Minibinder edits against a Solirubrobacterales polyketide cyclase/dehydrase

Target sequence: MATRTVDVVRPCAASREAVWELLADVSTWTEWGLFDEARLETPGPDEPQGVGARRLLRTDRARNLDEIFVHEPPHRLAWLVIKGSLPVRNLRSEVQLTEIPGGTEIWWRYSYEPRIFGTAWILDRNLKLFLADATRRLAVRAETGAPAADDD

Starting binder, 88 residues: MKKLTKKEKKKEIIKKLGIQLFELIMYLFSLKIEYLLQVKDLKQEEKKFGKETIEKIIKKVKKFYEEQAKIAIEEMIKIIKKIKKLKN

Modelled complex:
């Protein structure tokens, strides 16, 4: 089955550095993100949350252990899910931060290969919704210094 | 112990290809819908970031959508050709 890609591009009124500090510190992901649990499992050999770092991320719907394979402050972070509960292979994600007038452009994407026939379009939609919400929450947190509201 | 005939195996392959084709059709609809929704959301940011900045971001979003749609369409064509070959 072919590789699928889901992405979101969103402007944010905060600096790249402000967005980066939230994005690159997995411990903040329970504060701004939709995660019930987010922690550093294994530090990286050079930077604790850099390349080689392994992180646990859990929601109601998914539990992933991932590994950072790109860490380029303040503009690029990428990780590969090495163990996960979703019926996919080669699930990876990347965030790129680009300066724009008035702030930062956040480009966040997931790529994956579905394992089960007939499920890919449902997975694409659910991942897109999750990604759009996560990107919005990151932007709001960076802009305000406060967690995004959990209410509808 | 029954083994599937050559005709029965071919029928199962065609069925799986049909499911993949349906999946790609739904994916194309999902891509278009999500693209239009993302553009709508971005346009609401024009007052905050300026029209020129938002239009540049929308152009990026359109390019991503078109690239993914092209890939999906190319895969659909391959599947249609496989089905035609198996039916001949």
């Amino acid at each position: 089955m072919a590789t699928r890609t889901v992405d979101v591009v969103r402007p944010c009124a905060a600096s790249r550095e402000a967005v980066w500090e939230l994005l690159a510190d997995v411990s903040t992901w329970t504060e701004w993100g939709l995660f019930d649990e987010a922690r550093l499992e294994t530090p990286g050999p050079d930077e604790p949350q850099g390349v080689g770092a392994r992180r646990l991320l859990r929601t109601d719907r998914a539990r992933n252990l991932d590994e950072i394979f790109v860490h380029e402050p303040p503009h690029r972070l990428a990780w590969l899910v090495i163990k996960g509960s979703l019926p996919v292979r080669n699930l990876r994600s990347e965030v790129q931060l680009t300066e724009i007038p008035g702030g930062t452009e956040i480009w966040w994407r997931y790529s994956y290969e579905p394992r089960i026939f007939g499920t890919a379009w449902i997975l694409d939609r659910n991942l897109k919704l999750f990604l759009a919400d996560a990107t919005r929450r990151l932007a709001v947190r960076a802009e305000t210094g406060a967690p995004a509201a959990d209410d509808d | 112990m029954k083994k599937l005939t050559k005709k029965e195996k071919k029928k199962e392959i065609i069925k799986k290809l049909g499911i993949q084709l349906f999946e790609l059709i739904m994916y194309l609809f999902s891509l278009k819908i999500e693209y239009l929704l993302q553009v709508k959301d971005l346009k609401q940011e024009e007052k905050k970031f300026g029209k020129e900045t938002i239009e540049k971001i929308i152009k990026k979003v359109k390019k991503f959508y078109e690239e993914q749609a092209k890939i999906a369409i190319e895969e659909m064509i391959k599947i249609i050709k496989k089905i035609k070959k198996l039916k001949n």

The site on this polyketide cyclase/dehydrase spans strands (R4 to C12, E105, W107), loops (A13, I100 to G103, F117, G118) and a helical stretch (A120 to K128), and two binder helices lie against it. Every structure and binding effect described here is a computational prediction, not a measurement. Each mutant edits the template, the best binder so far, and is compared with it.

Here's my read on K48->R, in helix 1: probably no real difference in predicted affinity. Lysine and arginine both form a salt bridge with the target's E143, so either positive side chain seems to serve. The template stays.

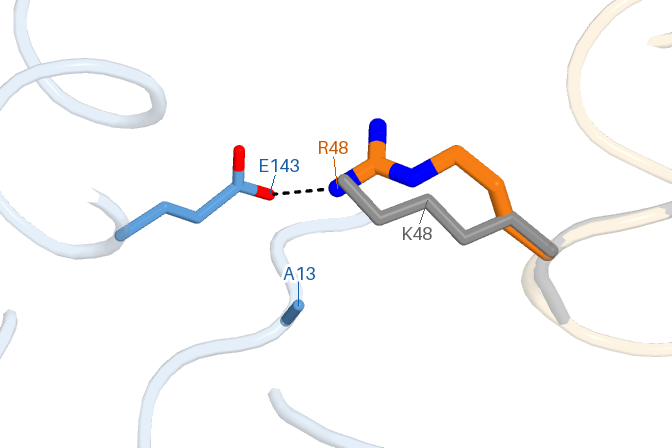
K48->R near target A13 and E143, with the old side chain gray, the new one orange and target residues blue. Dashes in these pictures mark polar contacts in a single prediction; some don't hold up in repeat predictions, and the text doesn't count them.

In this model, F22->V with Q38->Y, both in helix 1, appears to leave the binder worse at binding the target. F22 only grazes the target's W121, and the smaller valine makes no lasting contact. Y38 keeps the glutamine's hydrogen bond to the backbone of target V9 and adds packing on V8. Binder M26 and E34 lose hold of target W121 and K128, respectively, which may explain the loss. Neither edit is kept.

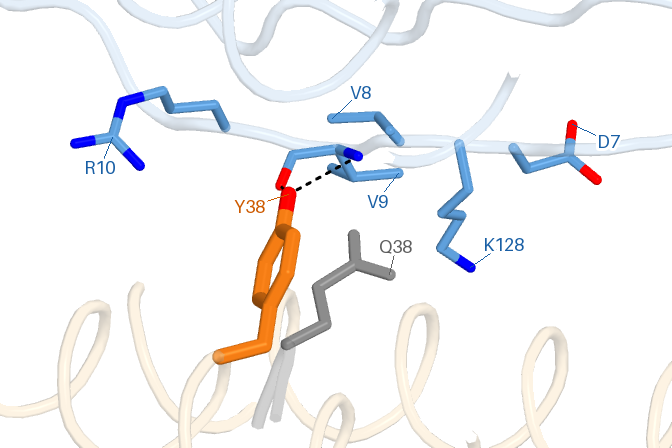
Q38->Y with target D7, V8, V9, R10 and K128.

The Q38->Y plus K60->Y variant shows much poorer predicted binding. Y38 again bonds to the target's V9 backbone. In helix 2, K60 gives up its salt bridge with target E105, and the tyrosine packs on target D7, V9 and W107, hydrogen bonding to D7 and W107. The binder shifts, and its contacts with target F117 and R4 go. Losing the charge pair is a plausible cause, though this mutant doesn't isolate it. The template is unchanged.

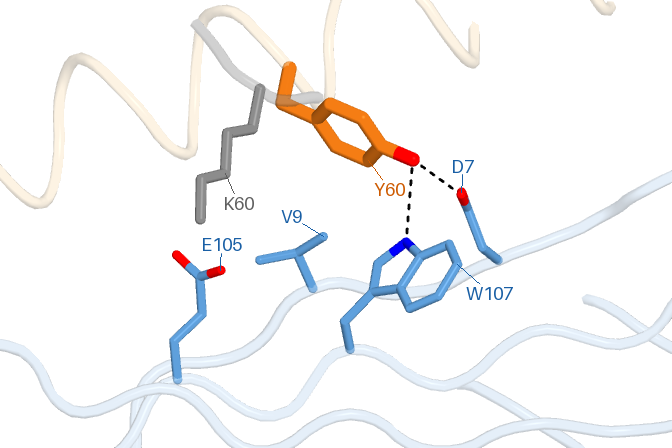
K60->Y with target D7, V9, E105 and W107.

My read on F49->L, in helix 1, is a probable loss in predicted affinity. The phenyl ring covers the target's P11, C12, A13 and G102. Leucine misses C12, and binder I57 comes off target E105, although binder I54 picks up P11. This patch seems to suit a broad, flat ring, and F49 stays.

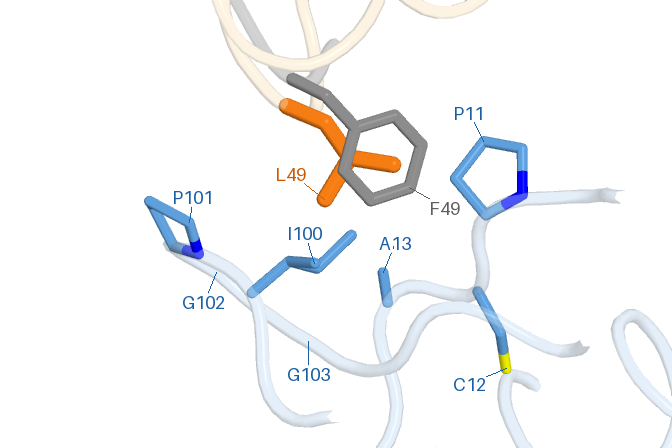
F49->L with target P11 to A13 and I100 to G103.

In this model, F49->Y with V61->Y appears to leave the binder no better or worse at binding. Y49 keeps a ring on target P11 and C12, reaches I100 and hydrogen bonds to the A13 backbone. In helix 2, Y61 retains valine's contact with target V9 and adds a hydrogen bond to D7. Lost contacts, including binder K48's salt bridge, may offset these gains. Neither edit is adopted.

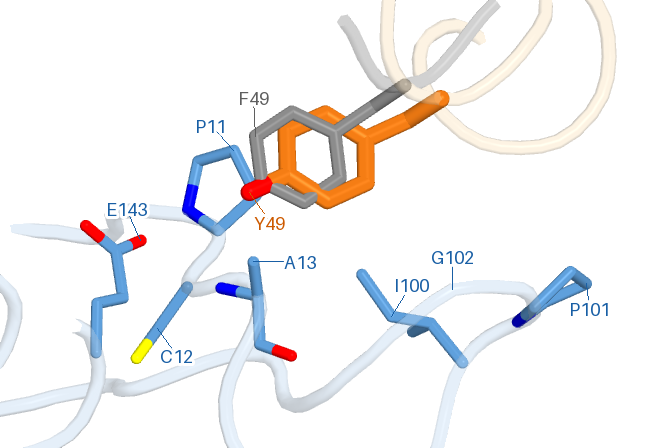
F49->Y with target P11 to A13, I100 to G102 and E143.

The Q20->L variant shows better predicted binding. Both side chains lie against the target's F117 from helix 1, so the gain probably comes from putting a nonpolar group against that ring in place of an amide that prefers water. This mutant becomes the template.

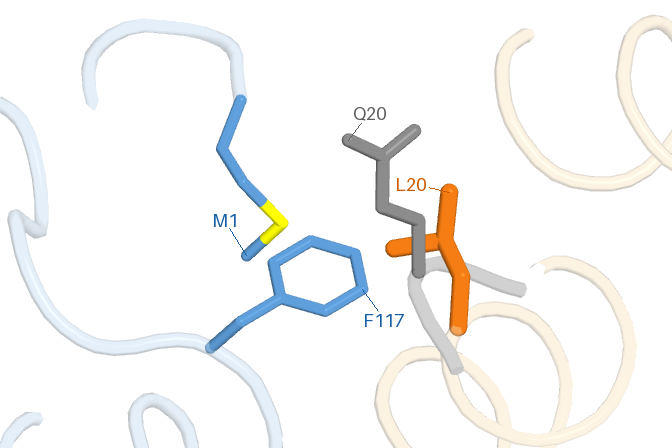
Q20->L with target M1 and F117.

Here's my read on I71->M with E75->D, both in helix 2: probably a gain in predicted affinity. Neither old residue has a stable target contact. Now M71 packs against the target's R4 and D75 forms a salt bridge with it, suiting both the arginine's hydrocarbon stem and its charged tip. Binder L20 now rests on target W121, and binder K82 on F117. The gain comes despite binder E67 approaching the like-charged target D7. Both edits enter the template.

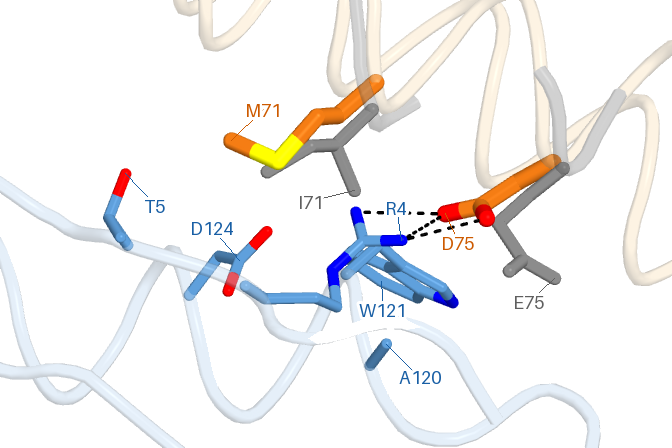
I71->M and E75->D with target R4, T5, A120, W121 and D124, the old binder overlaid on the new pose.

In this model, L17->I with Y27->F, both in helix 1, appears to weaken binding. L17 just brushes the target's F117, and isoleucine loses that touch. F27 lies on target W121 and R125 as the tyrosine does. However, binder L20, E23 and L24 all leave W121, and new polar contacts with target R125 and K128 apparently don't compensate. Both edits are dropped.

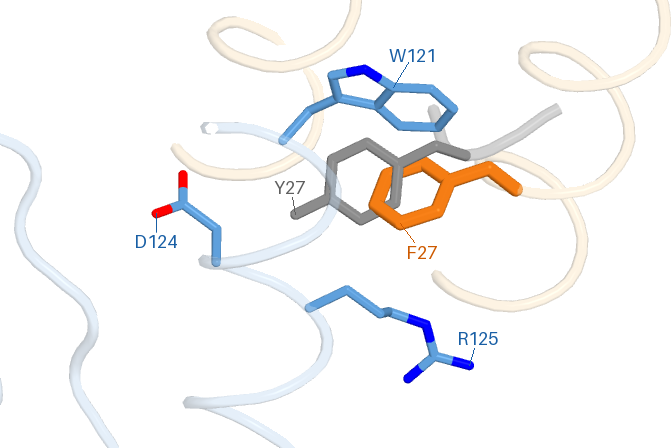
Y27->F with target W121, D124 and R125.

The Y27->F plus S30->E variant shows essentially unchanged predicted binding. F27 again keeps the ring contacts with target W121 and R125, suggesting that the hydroxyl is dispensable and that L17->I may account for the previous loss. E30, also in helix 1, forms a salt bridge with R125 where serine has no lasting contact, but with no net benefit. The template stays.

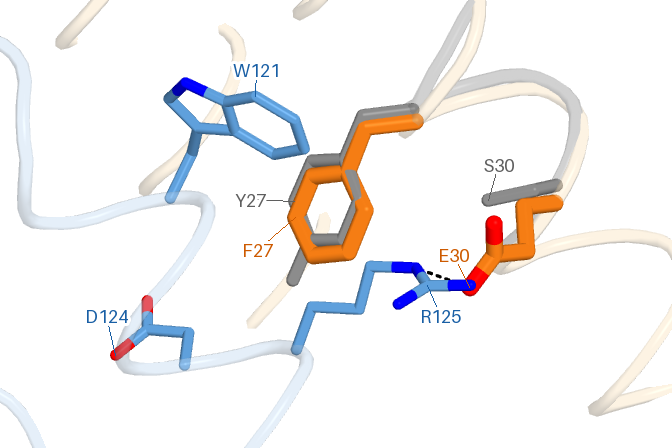
Y27->F and S30->E with target W121, D124 and R125.

My read on Q38->Y with K48->R is that predicted affinity probably doesn't move. In this template both original residues only skim the target. Y38 bonds to the target's V9 backbone and R48 pairs with E143, while binder L20 slips from target W121 to G118. Tyrosine at 38 seems tolerable here, which casts suspicion on its earlier partners, F22->V and K60->Y. Neither edit is kept.

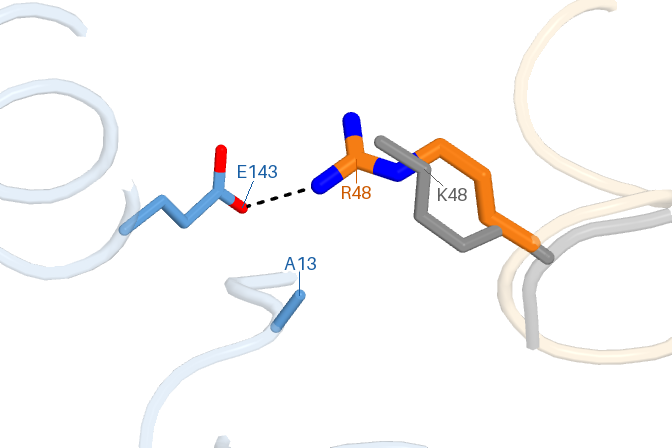
K48->R with target A13 and E143.

In this model, F64->G with M71->N, both in helix 2, appears to leave binding neither better nor worse. Glycine gives up nearly all of the ring's packing on target D7, V9 and W107, while N71 still lies against R4. Binder Y65 and Q68 pick up target K128, and binder E67 no longer crowds D7. These changes may offset the missing ring, but the contacts don't settle it. The template keeps F64 and M71.

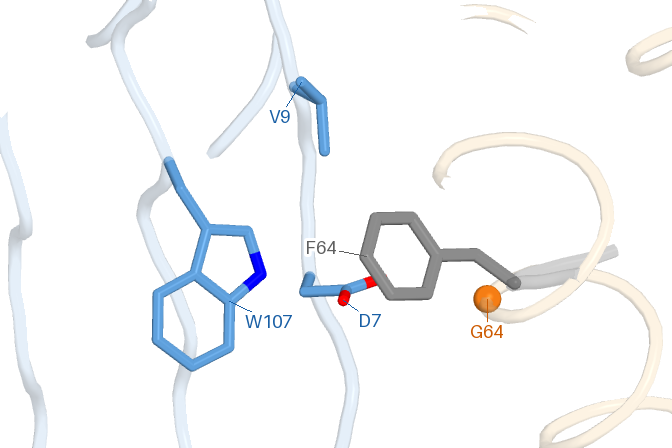
F64->G with target D7, V9 and W107.

The E23->D variant shows about the same predicted binding. Both acids rest against the target's W121 from helix 1, so the extra length of glutamate seems unimportant. E23 stays.

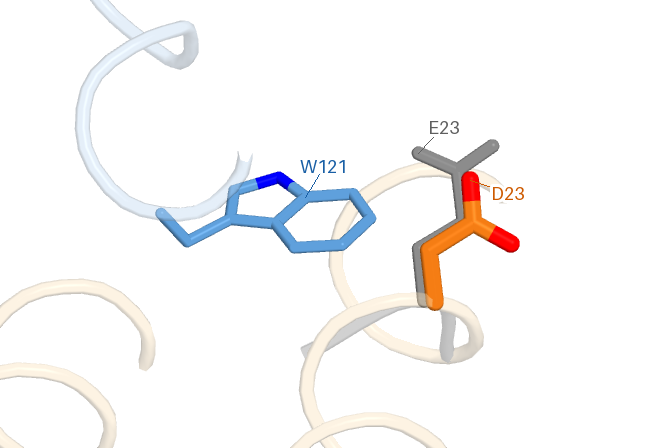
E23->D with target W121.

Here's my read on K81->E: probably no real change in predicted affinity. Neither residue at this helix 2 position holds a target contact, which likely explains why reversing the charge matters little. K81 stays.

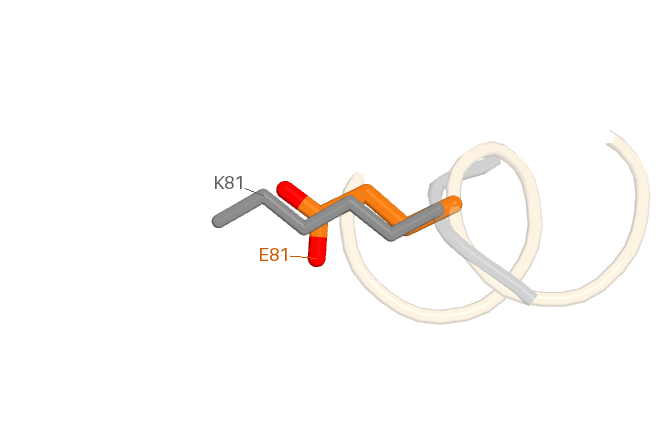
K81->E, with no target residue near enough to draw.

In this model, L24->Y with Q68->T appears to make the binder no better or worse. In helix 1, Y24 keeps leucine's packing on the target's W121 and adds a hydrogen bond to its backbone. In helix 2, the shorter T68 loses glutamine's bond to the backbone of target T5, and binder L20 also leaves W121. The effects may cancel, and the template stands.

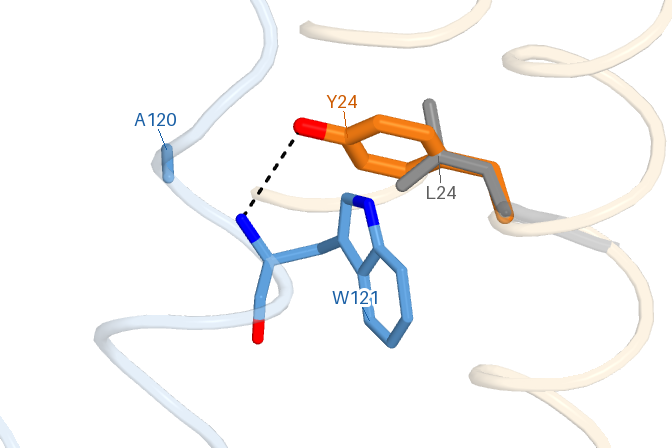
L24->Y with target A120 and W121.

The D75->G variant shows poorer predicted binding. Glycine removes the salt bridge with the target's R4, and the binder shifts. Its L20 and L24 leave target W121, with L20 returning to F117, and its Y27 swings from target R125 back to R4 and D124. The aspartate seems to anchor the arrangement around W121, although glycine may also loosen helix 2. D75 stays.

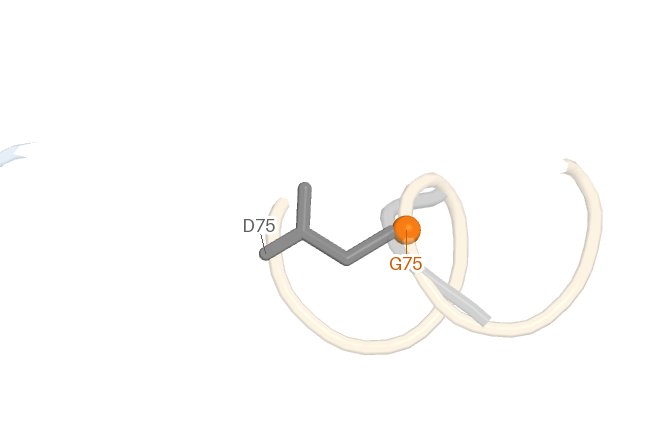
D75->G, with the old binder overlaid on the new pose and no target residue near enough to draw.

My read on L20->N with A72->H is probably no real difference in predicted affinity. N20 trades packing on the target's W121 for a hydrogen bond to the G118 backbone. In helix 2, where alanine scarcely reaches target R4, H72 hydrogen bonds to R4 and D124 and packs on W121. The histidine may make up for the lost leucine. Neither edit is adopted.

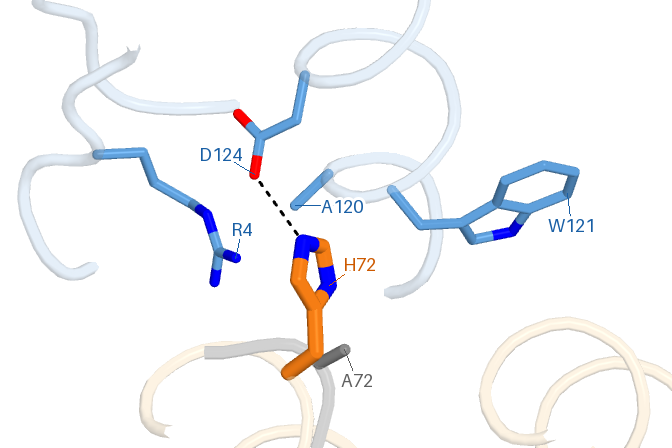
A72->H with target R4, A120, W121 and D124.

The best design overall carries Q20->L, I71->M and E75->D. It is predicted to bind far better than the starting binder, with a confidently modelled interface.

Final binder: MKKLTKKEKKKEIIKKLGILLFELIMYLFSLKIEYLLQVKDLKQEEKKFGKETIEKIIKKVKKFYEEQAKMAIEDMIKIIKKIKKLKN

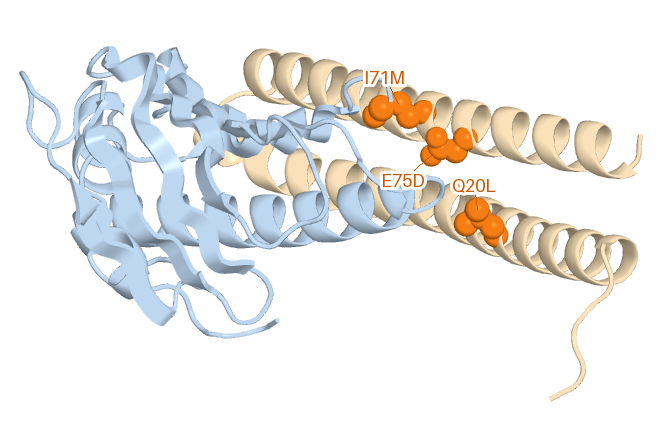
The whole final complex, with the target pale blue, the binder pale orange and side chains that differ from the start as orange spheres.

The predictions favor a binder that surrounds the target's W121, using L20, E23, L24 and Y27, and that meets the target's R4 with an aspartate at 75. They prefer nonpolar leucine to glutamine at 20 and accept either aromatic ring tried at 27. Methionine at 71 packs on R4, but its own contribution is unproven.

Farther along, the predictions favor an aromatic ring at binder position 49, over target P11 to A13, and keeping K60 opposite target E105. Binder L42, T53, I57 and F64 supply the packing nearby, though F64 can go without predicted cost when M71 also changes. They disfavor leucine at 49 and glycine at 75 and, less certainly, tyrosine at 60, valine at 22 and isoleucine at 17. Extra polar contacts from binder positions 30, 38 and 48 bring no predicted gain in the combinations tried.